# Mutating a nanobody against a carboxymuconolactone decarboxylase family protein

The target is a carboxymuconolactone decarboxylase family protein from Pseudomonadota. The site combines helical surface with neighbouring loops and the tail of the chain, and the binder is a nanobody of 114 residues.

Target sequence: MTIAEDNWNLIKKFTNLTLEDIEKQFVQIFPDLANKIIDDIYGSAYRRKHISMKTRHLITIGIISAMGGCENQLQFQLKAALSLGITPEEIREAFIQVAVFAGNARAINSATIFHSILTEEKINND

Starting nanobody: QVQLVESGGGLVQVGGSLRLSCVVSGSIFNIFNMGWYRQAPGKRREMVADITMSGYPEYAGSVKGRFTISRDNAKKTSYLQMNNVKPEDTGVYYCRLISDGEYWGQGTQVTVSS

In silico complex, binder last:
Amino acid sequence: MTIAEDNWNLIKKFTNLTLEDIEKQFVQIFPDLANKIIDDIYGSAYRRKHISMKTRHLITIGIISAMGGCENQLQFQLKAALSLGITPEEIREAFIQVAVFAGNARAINSATIFHSILTEEKINND
Amino acid sequence: QVQLVESGGGLVQVGGSLRLSCVVSGSIFNIFNMGWYRQAPGKRREMVADITMSGYPEYAGSVKGRFTISRDNAKKTSYLQMNNVKPEDTGVYYCRLISDGEYWGQGTQVTVSS
């Protein structure tokens, strides 16, 4: 099953994974559901222009953080936020909103996941 | 410790070209975004260009069509190709890195002479 070129061109902004990686790691798990998800997100929601893509993605971070129980998706979406050019400080502001409106426990769990990503996936160029 | 080292600044004639480079050293998160800001005497530091980890650039309106930002992720390096330079482009150019935090270079002077 092949991801449509227009959707792939948008997906590339969210990840450094290759098309092959996306096919193997996501699409092959459940192709019909994966295609629906890709169409809903990259074929629809993230093509809307009344707010910027970065603003829309901060809302996504807030929603997923507040829900809890979506840790794999939260990790993916936090990395996607950084790939879109959202700063760590802006991401932490989304956690502040979560703390106030969804509770400190949800916020600190999200911040902990974010901290782990930033500290465990470093590269060195020496 | 994370360090950003700019190079390529100097004197350039109006209408000429110059290429700036910024090399990142030290341990950073494996998703990092890079950019260039500039500051003219008596003015605020302003964004010139940004480029995401995936290679998607954004430009200030004043440089769009004249400047090109690019990056080499393997070398943790960004480049700013400055074409058709104008006197208004004179200033100190700073490399910016957004990774696990925000990092700045010490700046490189660009002077556009008529």

Residues are numbered sequentially along each chain, without an antibody numbering scheme. Every structure and binding effect described here is computed, and none is measured.

In the starting model, the nanobody's first binding loop, CDR1, lies against target Leu82 and the stretch from Ile117 to Ile123. CDR2 meets target Lys12, Lys13 and Asn16, while CDR3 reaches Thr87, Leu118 and Lys122. Each trial makes one mutation in the best design so far.

## Phenylalanine 32 to aspartate

Predicted binding deteriorates after mutating phenylalanine 32 to aspartate. This CDR1 ring only grazes target Ile123, yet with aspartate the nanobody cannot be placed reliably. A charge may be a poor fit beside such a hydrophobic neighbour.

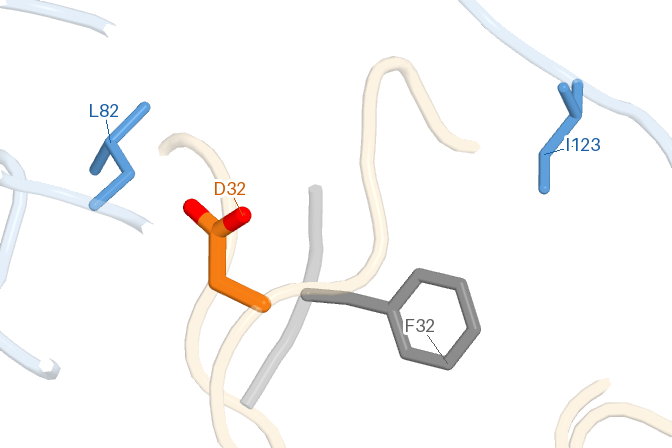
Phenylalanine 32 (old, gray) to aspartate (new, orange), overlaid on the earlier pose, with target Leu82 and Ile123 in blue. Only one of the repeated predictions is pictured each time, with dashes for its possible hydrogen bonds; the text counts only contacts that most of the models share.

## Isoleucine 28 to glutamate

The expected consequence of isoleucine 28 to glutamate is weakened binding. Ile28, in CDR1, forms a backbone hydrogen bond with target Ile123. Glutamate could in principle keep that bond, but the variant's position is uncertain, so the contacts leave the loss unexplained.

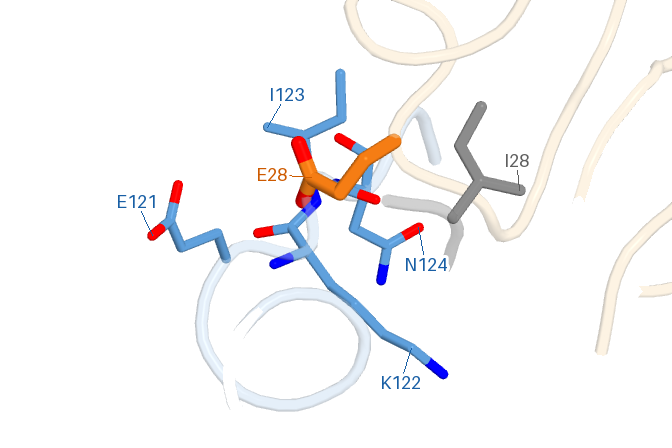
Isoleucine 28 to glutamate, overlaid on the earlier pose, with target Glu121 through Asn124.

## Glycine 101 to asparagine

Versus the best design so far, glycine 101 to asparagine is predicted to bind worse. Gly101, in CDR3, just brushes target Pro88, and the variant yields no trustworthy complex. The loop may need glycine's small size or backbone freedom.

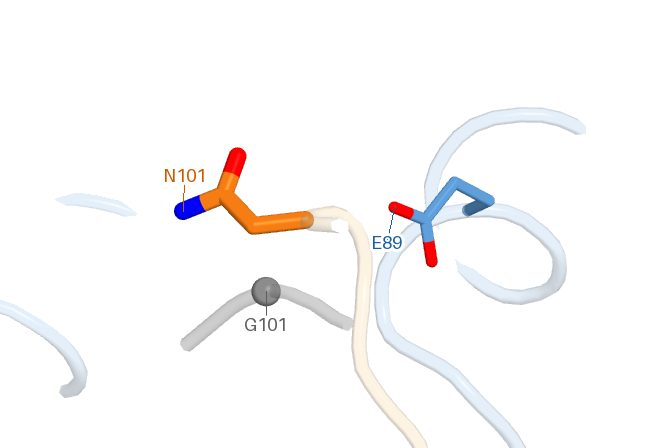
Glycine 101 to asparagine, overlaid on the earlier pose, with target Glu89.

## Asparagine 33 to alanine

As I read the predictions, asparagine 33 to alanine is a large gain for binding. Asn33, in CDR1, hydrogen-bonds to the backbone of target Leu82. Alanine instead rests its methyl group against Ser83, and the nanobody shifts.

Binder Phe32 takes over from Phe29 against target Leu82, while binder Thr52 and Met53 settle against target Lys13 and Thr15 respectively. The backbone bonds from binder Val24 and Ile28 to the target's tail disappear. A smaller side chain seems to allow a better overall fit, worth more than the lost hydrogen bonds. Ala33 is carried forward.

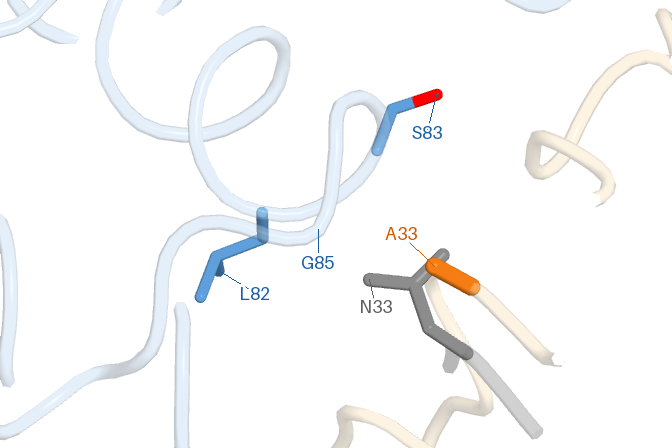
Asparagine 33 to alanine, with target Leu82, Ser83 and Gly85.

## Tyrosine 56 to phenylalanine

With tyrosine 56 changed to phenylalanine, the nanobody is expected to bind far more weakly than the best design so far. Tyr56, in CDR2, lies against target Lys12 and Lys13. Removing just its hydroxyl leaves the pose in doubt, suggesting that a polar tip suits this charged patch.

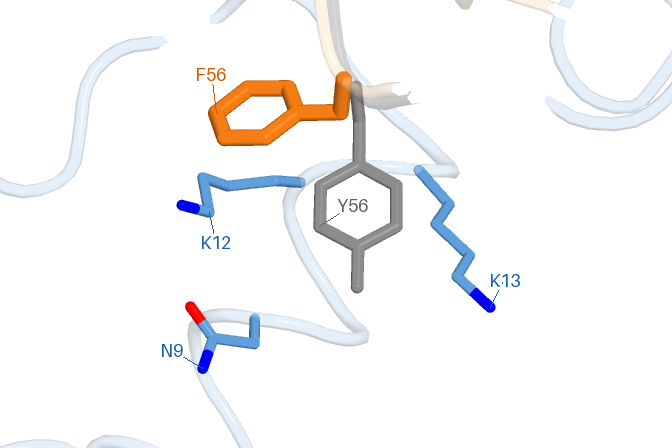
Tyrosine 56 to phenylalanine, overlaid on the earlier pose, with target Asn9, Lys12 and Lys13.

## Asparagine 30 to lysine

For modelled binding, asparagine 30 to lysine is harmful. Asn30, in CDR1, skims target Ile117 and Glu120. Lysine makes a backbone hydrogen bond with Glu121, and binder Ile28, Phe29 and Lys76 regain contacts around the target's tail. However, binder Glu58 loses its salt bridge to target Lys13, which may outweigh those gains.

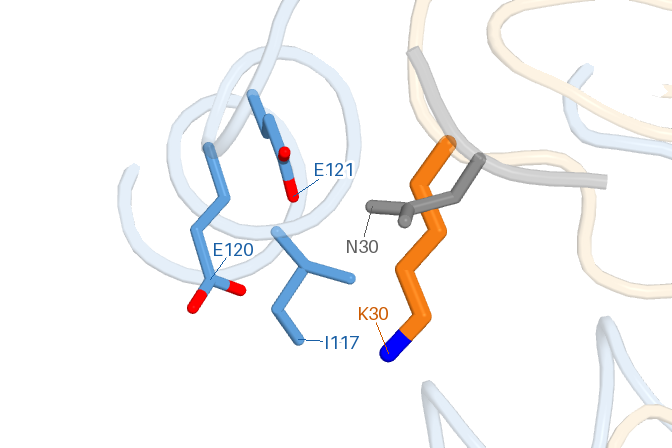
Asparagine 30 to lysine, with target Ile117, Glu120 and Glu121.

## Aspartate 100 to serine

Computed binding deteriorates sharply after mutating aspartate 100 to serine. In the current pose, this CDR3 aspartate has only glancing contact with target Pro88 and Leu118. The serine variant has no dependable placement, a larger effect than such light contact can explain.

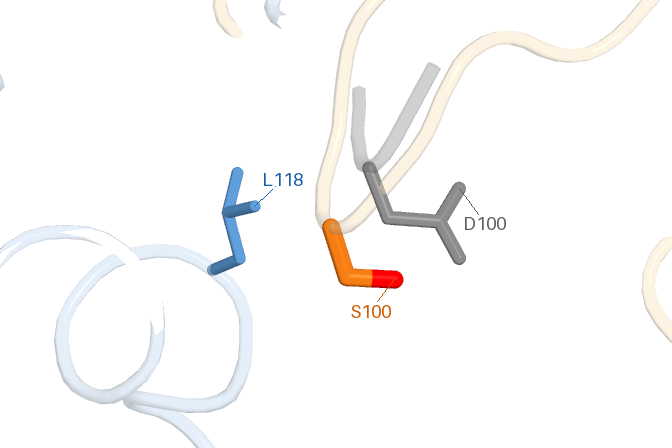
Aspartate 100 to serine, with target Leu118.

## Aspartate 100 to lysine

The predicted consequence of aspartate 100 to lysine is greatly weakened binding. Lysine grazes the same target residues, but elsewhere binder Ala33 leaves target Ser83, and binder Met53 loses its hold on Thr15 and its hydrogen bond to Ser83. Replacing the aspartate appears to unsettle the other loops.

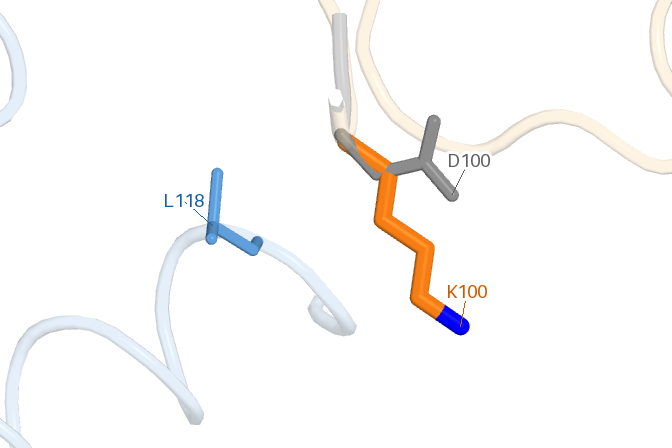
Aspartate 100 to lysine, with target Leu118.

## Methionine 53 to glutamine

Against the best design so far, methionine 53 to glutamine is modelled to bind far worse. Met53, in CDR2, nestles against target Thr15, Asn16 and Ser83, and its backbone hydrogen-bonds to Ser83. Glutamine is similar in length but polar, and the complex becomes uncertain. Methionine's nonpolar bulk probably matters.

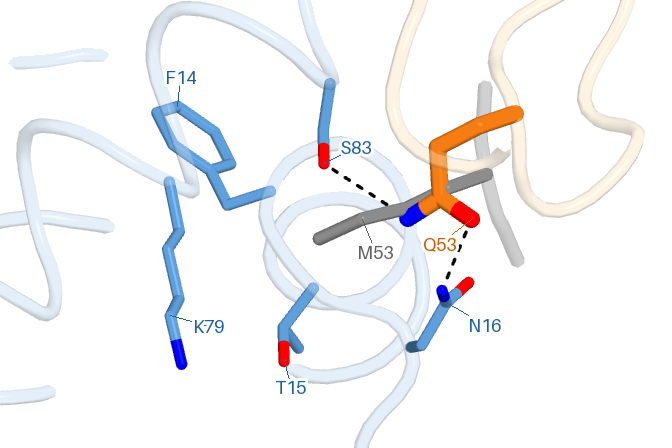
Methionine 53 to glutamine, with target Phe14, Thr15, Asn16, Lys79 and Ser83.

## Aspartate 100 to glycine

Going by the model, aspartate 100 to glycine is a large loss for binding. Removing the side chain that brushes target Pro88 and Leu118 leaves no convincing pose. Since serine, lysine and glycine all fare badly, aspartate may contribute through its negative charge or by shaping CDR3.

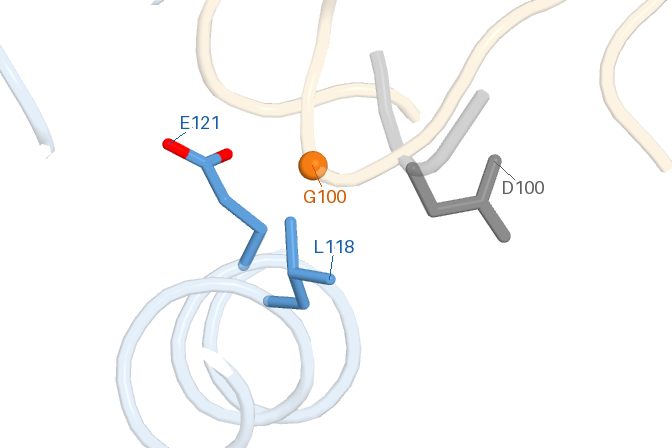
Aspartate 100 to glycine, with target Leu118 and Glu121.

## Serine 99 to tryptophan

With serine 99 changed to tryptophan, the nanobody is predicted to bind more weakly than the best design so far. Ser99, in CDR3, lightly touches target Leu82, Pro88 and Leu118. Tryptophan leans on Lys122, and binder Phe29 picks up target Lys122 and Asn125, but the salt bridge from binder Glu58 to target Lys13 breaks. The added bulk may disturb the fit elsewhere.

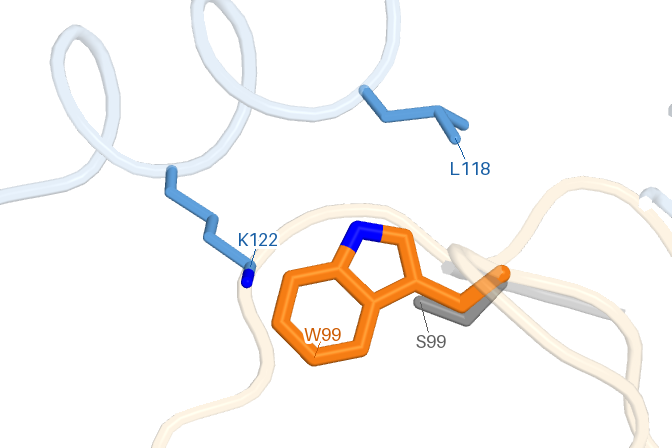
Serine 99 to tryptophan, with target Leu118 and Lys122.

## Methionine 53 to glycine

For predicted binding, methionine 53 to glycine is harmful. Glycine still hydrogen-bonds to target Ser83 through its backbone, but methionine's packing against Thr15 and Asn16 is gone, and the pose moves. Binder Phe29 and Ile31 gain contacts, while Phe32, Ala33 and Arg96 lose theirs with target Leu82, Ser83 and Gly85 respectively. As with glutamine, the missing nonpolar side chain is a plausible cause.

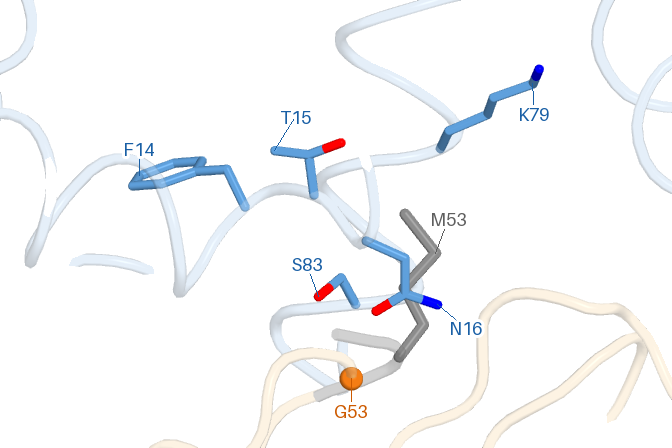
Methionine 53 to glycine, with target Phe14, Thr15, Asn16, Lys79 and Ser83.

## Tyrosine 56 to tryptophan

Expected binding deteriorates steeply after mutating tyrosine 56 to tryptophan. With the larger ring, the model cannot settle on a placement. Neither aromatic substitute reproduces tyrosine's shape and hydroxyl together, which may be what the surface of target Lys12 and Lys13 favors.

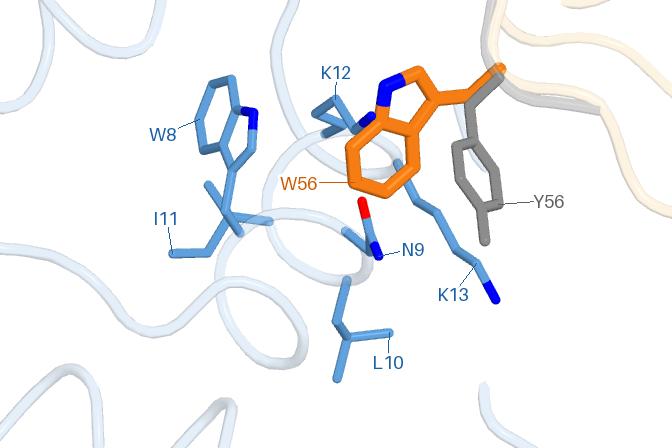
Tyrosine 56 to tryptophan, overlaid on the earlier pose, with target Trp8 through Lys13.

## Threonine 52 to histidine

The computed consequence of threonine 52 to histidine is greatly strengthened binding. Thr52, in CDR2, rests against target Lys13. Histidine keeps that contact and adds a hydrogen bond to the backbone of target Ser83. Its longer reach and polar ring appear to tie these parts of the site together. His52 joins Ala33 in the best design so far.

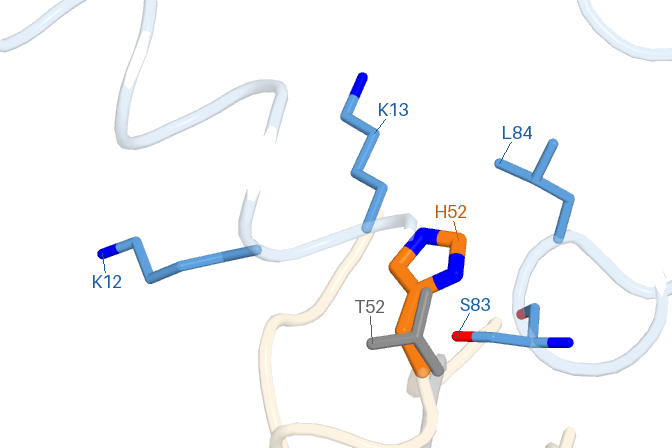
Threonine 52 to histidine, with target Lys12, Lys13, Ser83 and Leu84.

## Serine 99 to tryptophan, alongside histidine 52

Versus the updated best design so far, serine 99 to tryptophan is expected to bind worse. Here tryptophan merely skims target Leu82, Pro88 and Leu118, as serine does, and binder Phe29 loses contact with target Thr119. In both backgrounds the ring alters Phe29's contacts, hinting that its bulk disturbs the neighbouring loop.

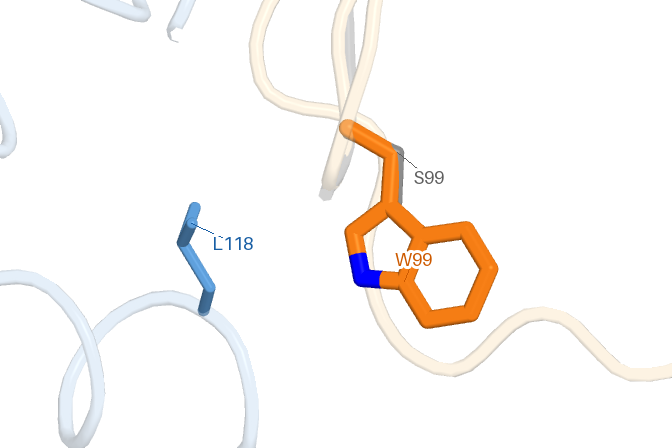
Serine 99 to tryptophan, with target Leu118.

## Glutamate 102 to aspartate

By these predictions, glutamate 102 to aspartate makes little difference to binding. Either acid at this CDR3 position lies against target Thr87. Binder Arg96 loses its hydrogen bond to the backbone of target Gly85, apparently at little cost. Glu102 stays.

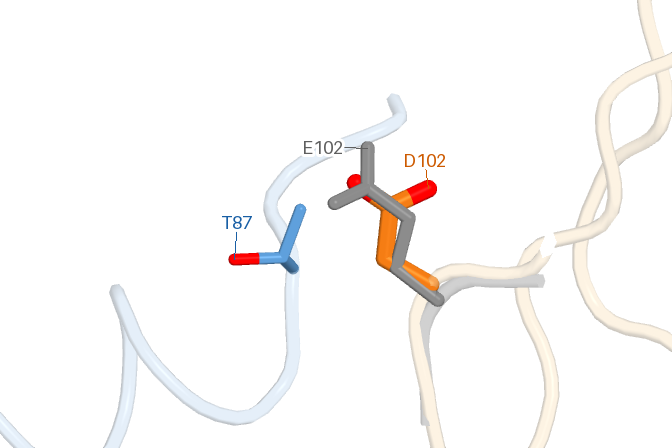
Glutamate 102 to aspartate, with target Thr87.

## Isoleucine 98 to tryptophan

With isoleucine 98 changed to tryptophan, the nanobody is modelled to bind far more weakly than the best design so far. Ile98, in CDR3, fits against target Leu82, Gly85 and Thr87. The variant has no reliable pose, perhaps because the broad ring cannot fit where the compact, branched side chain sits.

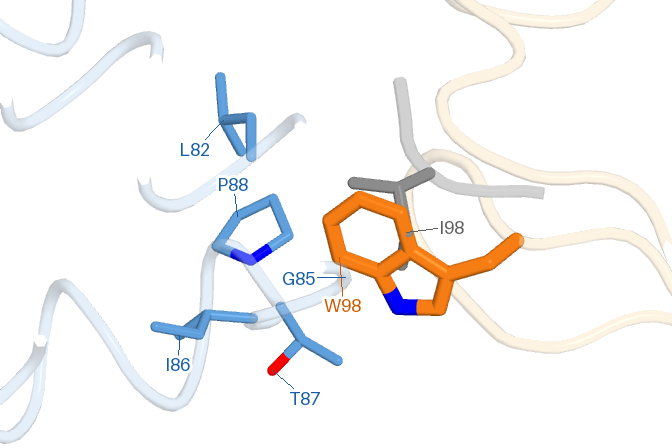
Isoleucine 98 to tryptophan, overlaid on the earlier pose, with target Leu82 and Gly85 through Pro88.

## The final design

The best design overall carries asparagine 33 to alanine and threonine 52 to histidine. It is predicted to bind far better than the starting nanobody, and its modelled interface is confident.

Final nanobody: QVQLVESGGGLVQVGGSLRLSCVVSGSIFNIFAMGWYRQAPGKRREMVADIHMSGYPEYAGSVKGRFTISRDNAKKTSYLQMNNVKPEDTGVYYCRLISDGEYWGQGTQVTVSS

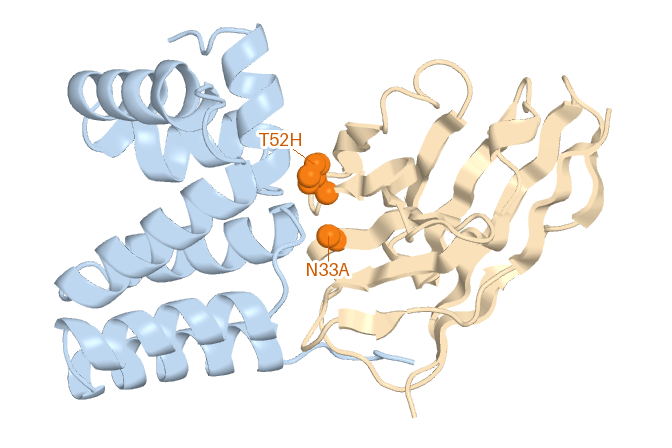
The final complex, with the target pale blue, the nanobody pale orange and the mutated side chains as orange spheres.

## What this target wants from a binder

The predictions favor a close fit around target Leu82 to Thr87, coupled to a hold on Lys12 to Asn16. On the binder, that means a small alanine at 33 against target Ser83, with hydrophobic Phe32 and compact Ile98 against target Leu82.

In CDR2, they favor histidine at 52 for its hydrogen bond and methionine at 53 for its nonpolar packing, both linking the two patches. Position 56 prefers tyrosine beside the target's lysines. Binder Glu58 pairs with target Lys13, and the variants seen to lose that salt bridge fare worse despite extra contacts near the target's tail.

In CDR3, the predictions favor keeping Ser99, Asp100 and Gly101, light as their contacts are, while 102 accepts either acid. They argue against tryptophan at 56, 98 or 99, an acid at 28 or 32, and lysine at 30 or 100.